# Side-chain replacements in a nanobody against a bacterial plasmid stabilization system protein

Target, a bacterial plasmid stabilization system protein: MGERRVRWTETARRDLDAIVNSIAEDSVENALAVLERLRERAESLQVAAGRGRVVPELRGLDVLQYREVIEQPWRIVYRIEADHVLVMAVRDGRRELRSLLLERLVRS

Starting nanobody binder, numbered sequentially along the chain: QVQLQESGGGLVQAGGSLRLSCAVSGINFSDAFFYWYRQAPGKQRELVAIIFIGGDTHYADSAKGRFTISRDNTKNTVYLQMDNLKPEDTAVYYCNAINLVGKYWGQGTQVTVSS

Predicted complex (target, then binder):
């Protein structure tokens, strides 16, 4: 019944910064709105974090600890820990994710 | 306790300059995005400038070329340098922060630009 705090890895923070910065080149107001949407979607993982599907690209490799929720077009990739949820990556859902996640999550 | 304390507002003649400061405590300063809104009487809040974690800055069209946002991570302070001020810049200016935990804002500082 408990809530878990949501934490972010440094690389996930940089993902968010890069996404929002790119949007700000066209519209600062839209960039701020997207920042708030992504943060709120991730924060929603405080409860019912099991609702996200296992990342399909990793499921095929029998790597089952990473899940995702979607804030179109971005995928928020996370892992459920005993007392918190750890956001590992935020990526454009139209981009290939398997190689990035292997590099960040398996080999690190 | 999170605090964002604005200072530096006041009355200035058109064409003049002001530097607003925002002293920040109670959050990890280096992990936050900072931005300034302003609100004139009877109008909606208008985003003025934002500074990203990595130091990149972006400005609303109304502020470009005249205003500069900056941050000093050693003093936990955000600045808004406002040059060539116009009566249309008259508003209450609010320092704001957003990080991965929450959103925070100050109480505002009045800027009044006389003709």
């Amino acid at each position: 019944m408990g809530e878990r705090r949501v934490r972010w890895t440094e690389t996930a923070r940089r993902d968010l910064d890069a996404i929002v910065n790119s949007i700000a080149e066209d519209s600062v107001e839209n960039a701020l709105a997207v920042l708030e949407r992504l943060r709120e979607r991730a924060e929603s993982l405080q409860v019912a974090a099991g609702r996200g599907r296992v990342v399909p690209e990793l499921r095929g490799l029998d790597v089952l600890q990473y899940r995702e929720v979607i804030e179109q077009p971005w995928r928020i990739v996370y892992r459920i820990e005993a007392d918190h949820v750890l956001v590992m990556a935020v990526r454009d859902g139209r981009r290939e994710l398997r190689s990035l996640l292997l590099e960040r999550l398996v080999r690190s | 306790q999170v605090q964002l304390q604005e200072s530096g507002g006041g009355l200035v003649q058109a064409g003049g300059s002001l530097r607003l400061s925002c002293a920040v405590s109670g959050i990890n300063f280096s992990d936050a995005f900072f931005y300034w809104y302003r609100q004139a009487p009877g109008k909606q809040r208008e985003l003025v400038a934002i500074i990203f974690i990595g130091g990149d800055t972006h400005y609303a069209d109304s502020a470009k070329g005249r205003f500069t946002i900056s941050r000093d991570n050693t003093k936990n302070t955000v600045y808004l340098q406002m040059d060539n001020l116009k009566p249309e810049d008259t508003a209450v200016y609010y320092c704001n922060a957003i990080n991965l935990v929450g959103k925070y804002w100050g109480q505002g500082t009045q800027v009044t630009v006389s003709s």

All structures are computer models, and every effect on binding is predicted from their interfaces rather than measured.

## Leu100 to Phe

The first candidate replaces the binder's Leu100, a CDR3 residue that rests against target Trp8 and Arg13. Predicted binding is stronger, and this candidate becomes the incumbent, the design on which later replacements are made.

Phenylalanine keeps both contacts and also reaches target Leu16, so its broad ring probably covers this patch more fully. Elsewhere, binder Lys103 gains a salt bridge to target Glu36, while binder Ile53 loses its backbone hydrogen bond to target Asp17.

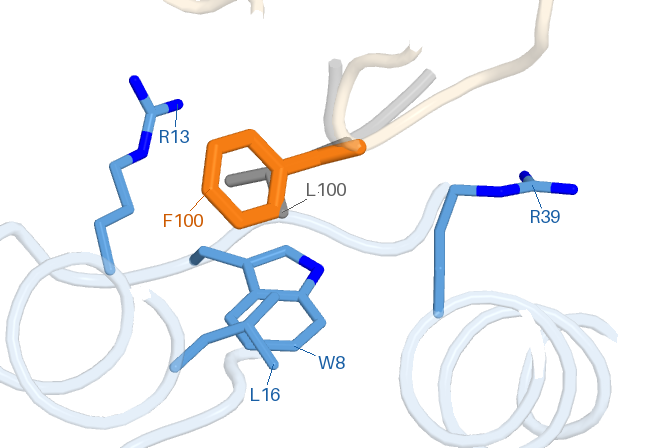
Leu100 to Phe beside target Trp8, Arg13, Leu16 and Arg39, with the old side chain gray, the new one orange and target residues blue. Only one of the repeated predictions is pictured each time, with dashes for its possible hydrogen bonds; the text counts only contacts that most of the models share.

## Ile53 to Thr

In the incumbent's CDR2, Ile53 only grazes target Asp17. Threonine here gives weaker predicted binding, and isoleucine stays.

The new side chain hydrogen-bonds to Asp17, but binder His58 loses contact with target Val28. A hydrogen bond must repay the cost of stripping water from both partners, and this one may not make up for the lost nonpolar surface.

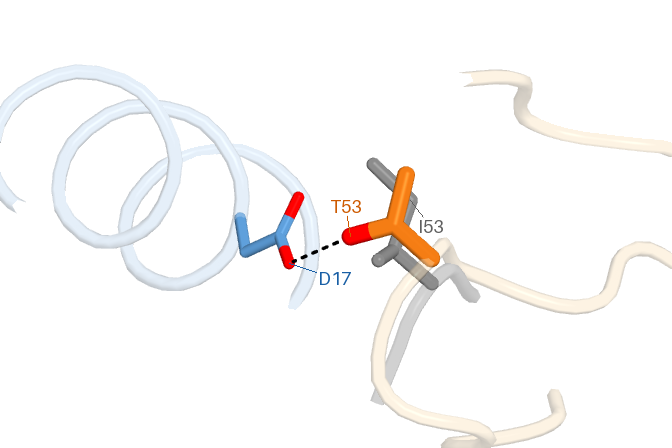
Ile53 to Thr beside target Asp17.

## Ile53 to Leu

The same isoleucine, at the margin of target Asp17, is now exchanged for its isomer. The model predicts stronger binding, making Leu53 part of the incumbent.

Leucine lies against Asp17, and the backbone hydrogen bond to that residue returns. Moving the side-chain branch one carbon away from the backbone plausibly lets the loop settle closer.

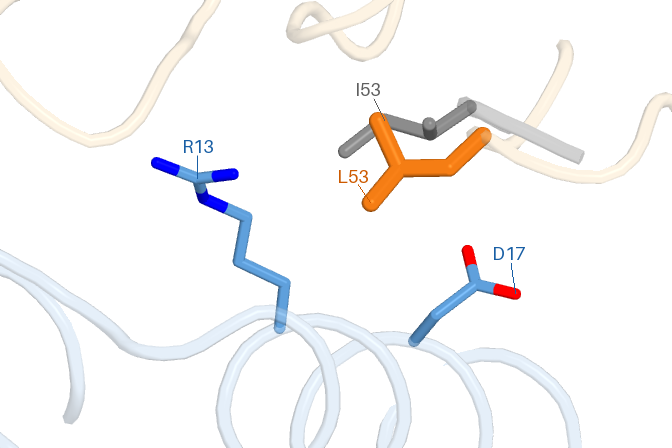
Ile53 to Leu near target Arg13 and Asp17.

## Leu53 to His

Binder Leu53, with its side-chain contact and backbone hydrogen bond to target Asp17, gives way to histidine. Predicted binding is much weaker, so the incumbent stands.

Histidine still touches Asp17, but a side-chain hydrogen bond replaces the backbone one. Binder Phe33 also loses Asp17, and binder Phe52 loses target Ala24. As with threonine, a polar group aimed at Asp17 seems a poor trade for the surrounding fit.

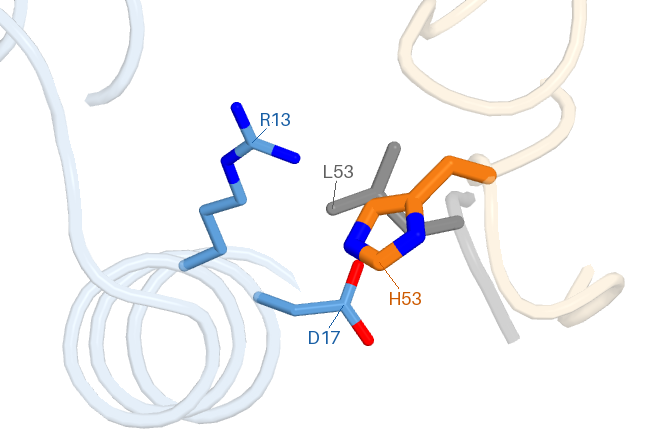
Leu53 to His near target Arg13 and Asp17.

## Lys103 to Arg

Lys103 in the binder's CDR3 lies against target Glu36 and forms a salt bridge with it. With arginine, predicted binding is weaker, and lysine is retained.

Both interactions survive, and binder His58 even gains a hydrogen bond to the backbone of target Ala24. The contacts do not explain the decline.

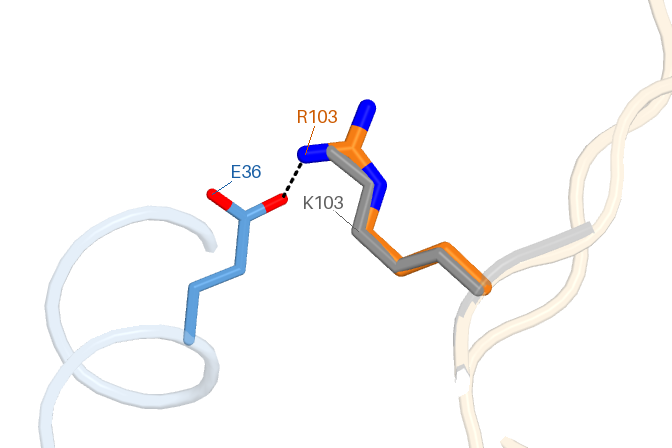
Lys103 to Arg beside target Glu36.

## Phe52 to Tyr

This replacement adds a hydroxyl to the binder's Phe52, a CDR2 ring that meets target Val20, Asn21 and Ala24. The candidate is predicted to bind far more weakly and is set aside.

The model cannot place it reliably on the target, so no new contacts can be described. One possibility is that this partly nonpolar stretch of helix has neither room nor a partner for the hydroxyl.

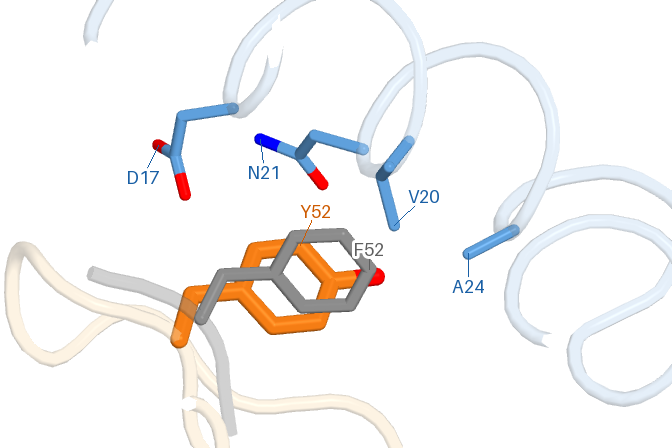
Phe52 to Tyr near target Asp17, Val20, Asn21 and Ala24.

## Phe52 to Leu

Leucine now takes the place of the same ring over target Val20, Asn21 and Ala24. Stronger predicted binding makes this candidate the incumbent.

Leu52 keeps Val20 and Asn21 but gives up Ala24. Around it, binder Phe33 reaches target Leu16, binder Leu53 reaches target Arg13, and the backbone of binder Gly54 hydrogen-bonds to target Asp17. A smaller side chain may let its neighbors approach the helix, a reading consistent with the tyrosine result.

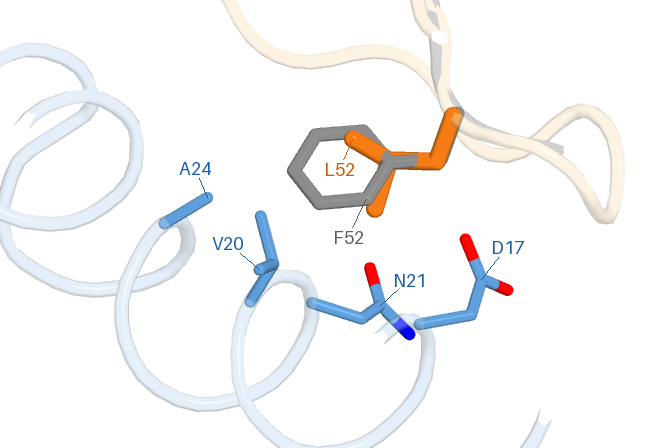
Phe52 to Leu near target Asp17, Val20, Asn21 and Ala24.

## Asp56 to Ser

The binder's Asp56, in CDR2, touches target Asn21 and hydrogen-bonds to it. Shortening it to serine leaves predicted binding about the same, and the incumbent is kept.

Serine scarcely reaches Asn21. Binder Tyr37 also loses contact with target Leu32, and binder Lys103 lies less closely against target Glu36. The hydrogen bond from position 56 apparently contributes little.

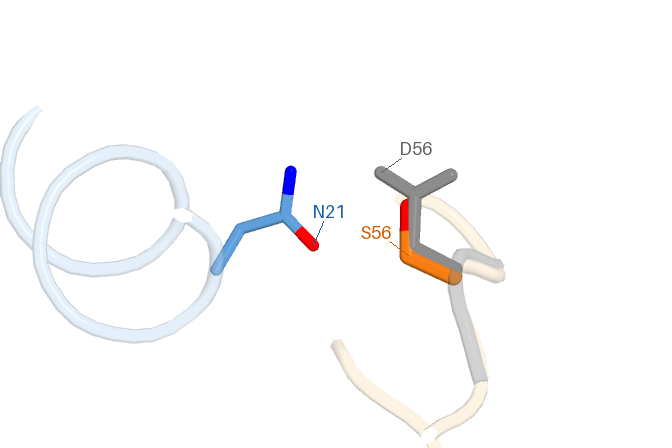
Asp56 to Ser beside target Asn21.

## Asn99 to Gly

Glycine removes the side chain of binder Asn99, a CDR3 residue that just brushes target Arg39. Predicted binding hardly moves, so asparagine remains.

Gly99 is equally peripheral. Binder Ile98 loses contact with Arg39, binder Val101 loses its backbone hydrogen bond to that arginine, and binder Lys103 loosens against target Glu36. These losses suggest a small shift of the loop that carries little net cost.

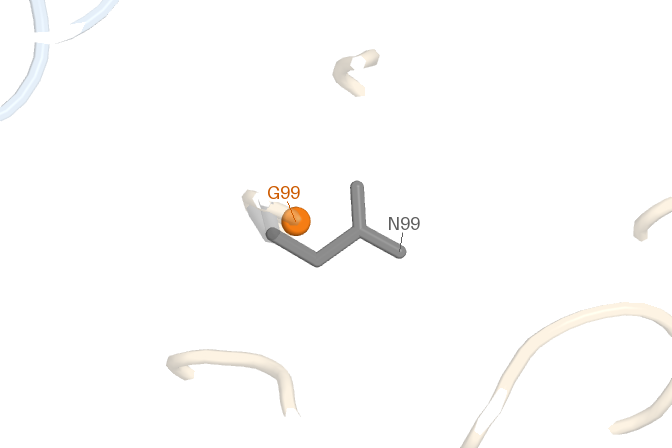
Asn99 to Gly, with no target residue close enough to be drawn.

## Asp31 to Trp

In CDR1, binder Asp31 forms a salt bridge with target Arg13. Tryptophan makes no appreciable difference to predicted binding and is not carried forward.

The indole rests against Arg13 in place of the charge pair. Arginine can partner either a carboxylate or an aromatic face, and here the two seem roughly equivalent.

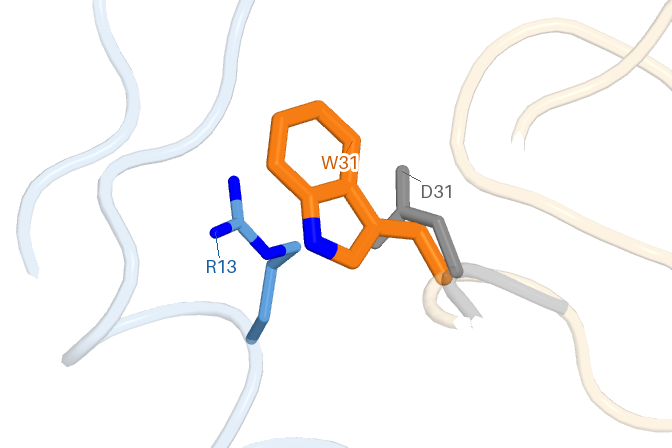
Asp31 to Trp beside target Arg13.

## Phe33 to Trp

Binder Phe33, also in CDR1, contacts target Leu16, Asp17 and Leu35. Enlarging it to tryptophan yields similar predicted binding, leaving the incumbent in place.

Tryptophan preserves these contacts and adds a hydrogen bond to Asp17. The site evidently accommodates a larger ring, although the extra bond brings no clear benefit.

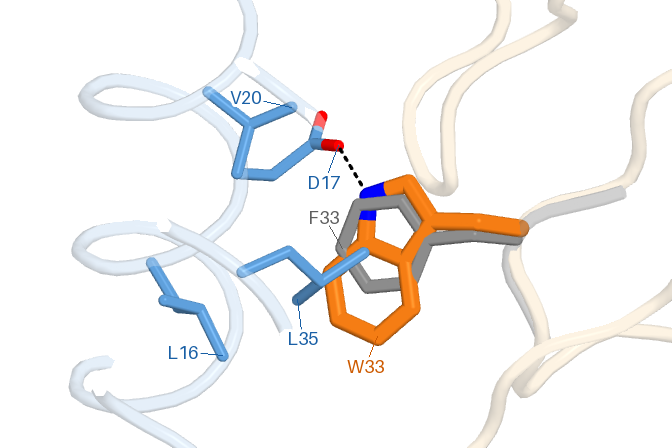
Phe33 to Trp among target Leu16, Asp17, Val20 and Leu35.

## Tyr59 to Phe

This candidate removes the hydroxyl from binder Tyr59, a CDR2 residue in marginal contact with target Val28. Predicted binding is essentially unchanged, and tyrosine stays.

Phenylalanine is just as remote from Val28, while binder Leu53 slips away from target Arg13. The hydroxyl probably has little role at the interface.

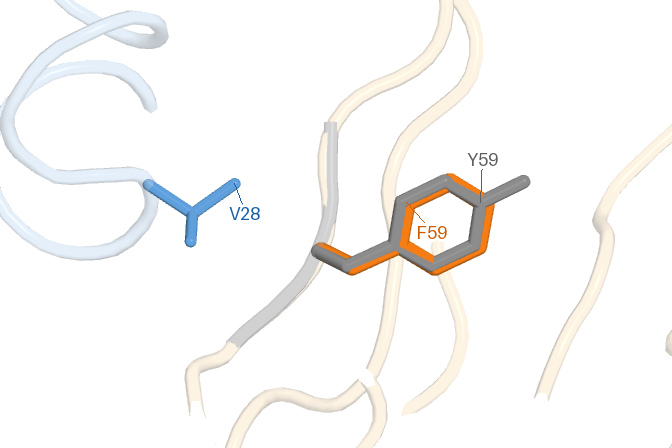
Tyr59 to Phe near target Val28.

## Phe33 to Ile

Isoleucine replaces the binder ring that spans target Leu16, Asp17 and Leu35. Predicted binding becomes much weaker, and the incumbent keeps Phe33.

Ile33 retains only Leu35. Binder Leu53 loses target Arg13, binder Ile50 picks up target Val28, and the salt bridge from binder Lys103 moves from target Glu36 to Glu40. Isoleucine is probably too small to span the site as phenylalanine and tryptophan do.

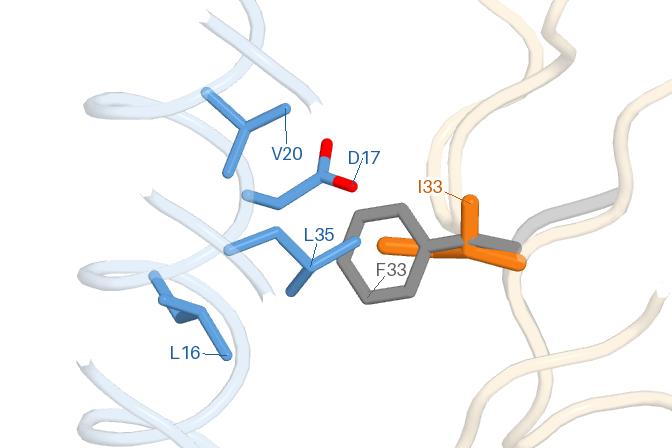
Phe33 to Ile among target Leu16, Asp17, Val20 and Leu35.

## Asn99 to Asp

A negative charge is placed at binder position 99, where asparagine lies at the fringe of target Arg39. The prediction shows little change in binding, and the incumbent holds.

Aspartate stays at that fringe and forms no salt bridge. Together with the glycine result, this suggests that the side chain is too far away to matter much.

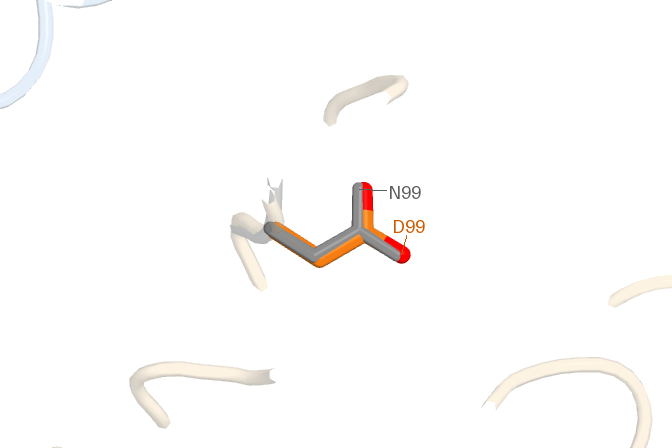
Asn99 to Asp, with no target residue close enough to be drawn.

## Leu53 to Tyr

Binder Leu53 now touches both Arg13 and Asp17 of the target, with a backbone hydrogen bond to the latter. Tyrosine is level with it in predicted binding, so leucine is kept.

Tyr53 preserves these interactions and adds a hydrogen bond to target Glu10, while binder Phe33 loses target Leu16. Gain and loss may cancel. Unlike histidine, tyrosine retains the backbone bond, which may explain why this ring is tolerated, although histidine was tried with a different neighbor at position 52.

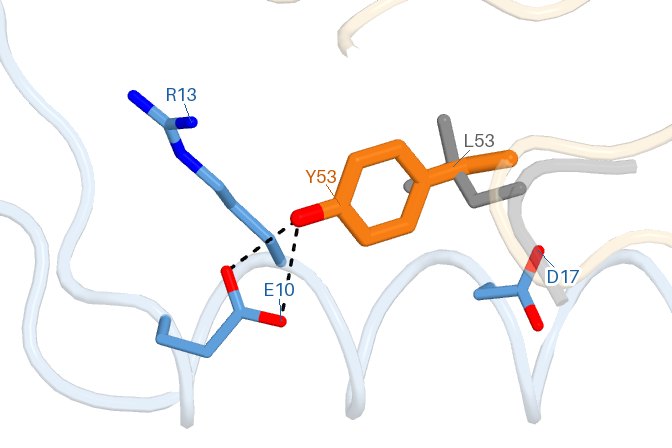
Leu53 to Tyr near target Glu10, Arg13 and Asp17.

## Asp56 to Asn

Asparagine removes the charge from binder Asp56, which touches and hydrogen-bonds to target Asn21. Predicted binding is comparable, and aspartate remains.

The amide reproduces both interactions, though binder Leu53 loses target Arg13. As serine also suggested, this position does not seem to need a negative charge.

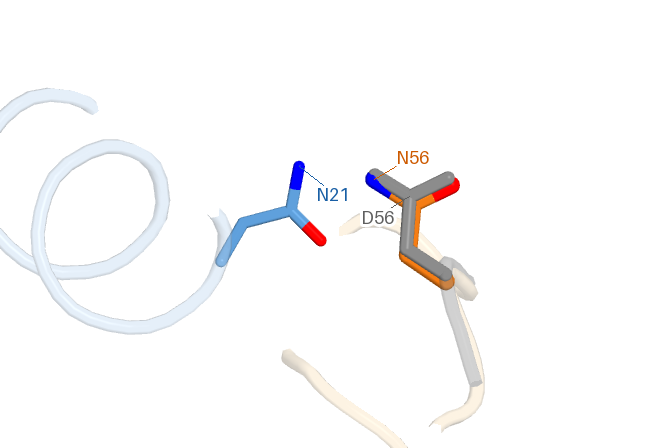
Asp56 to Asn beside target Asn21.

## Phe33 to Leu

Leucine is substituted for binder Phe33 at its site against target Leu16, Asp17 and Leu35. The result is far weaker predicted binding, and the incumbent is unchanged.

Like isoleucine, leucine reaches only Leu35. Binder Ile50 and Leu52 gain target Val28 and Asp17, respectively, while binder Tyr37 and Leu53 lose target Leu32 and Arg13. The similar behavior of both isomers points to the missing ring, rather than the position of the branch, as the likely cause.

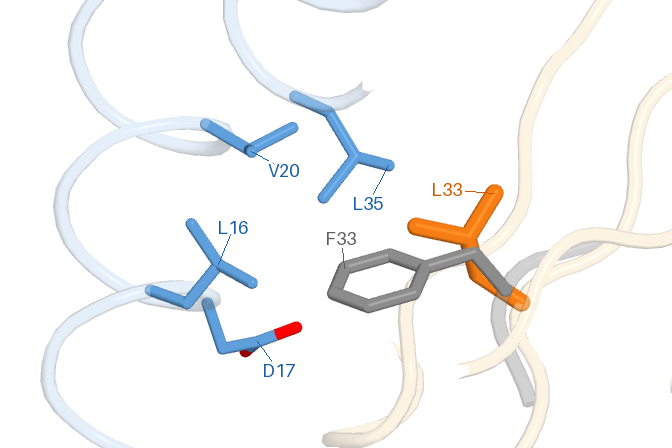
Phe33 to Leu among target Leu16, Asp17, Val20 and Leu35.

## The resulting design

The best design combines Leu100 to Phe, Ile53 to Leu and Phe52 to Leu. Its interface is modelled with confidence, and its predicted binding is much stronger than that of the starting nanobody.

Best design: QVQLQESGGGLVQAGGSLRLSCAVSGINFSDAFFYWYRQAPGKQRELVAIILLGGDTHYADSAKGRFTISRDNTKNTVYLQMDNLKPEDTAVYYCNAINFVGKYWGQGTQVTVSS

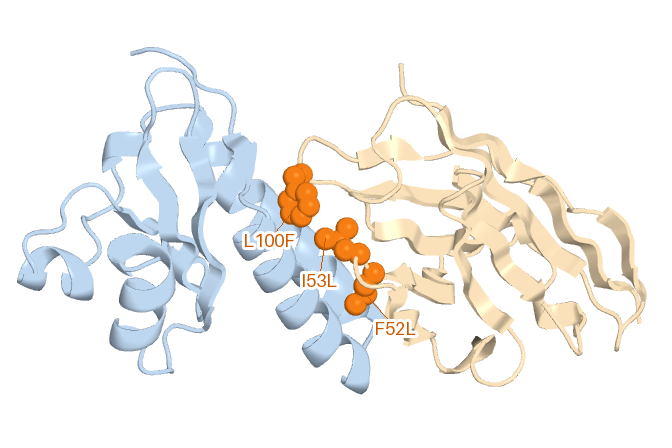
The whole final complex, with the target pale blue, the binder pale orange and the side chains that differ from the start shown as orange spheres.

## What this target wants from a binder

The predictions favor nonpolar side chains sized to fit a largely helical surface. Binder position 33 calls for an aromatic ring, phenylalanine or tryptophan, spanning target Leu16, Asp17 and Leu35. At binder position 100, phenylalanine is preferred to leucine against target Trp8, Arg13 and Leu16. Binder position 52 shows the opposite preference, with leucine best over target Val20 and Asn21. At binder position 53, leucine or tyrosine accompanies a backbone hydrogen bond to target Asp17, and at 103 lysine is the favored partner for target Glu36.

The modelled interface also uses binder Tyr35, Tyr37 and Leu47 around target Leu32, binder His58 along target Asn21 to Val28, and binder Ile98 against target Leu35, Glu36 and Arg39. These positions were not varied, so their preferences are unknown. Binder positions 31, 56, 59 and 99 tolerate the replacements tried without improving.

The predictions argue against leucine or isoleucine at binder position 33, tyrosine at 52, threonine or histidine at 53, and arginine at 103. Added side-chain hydrogen bonds bring no predicted gain in these candidates, and close nonpolar fit appears to be the better guide.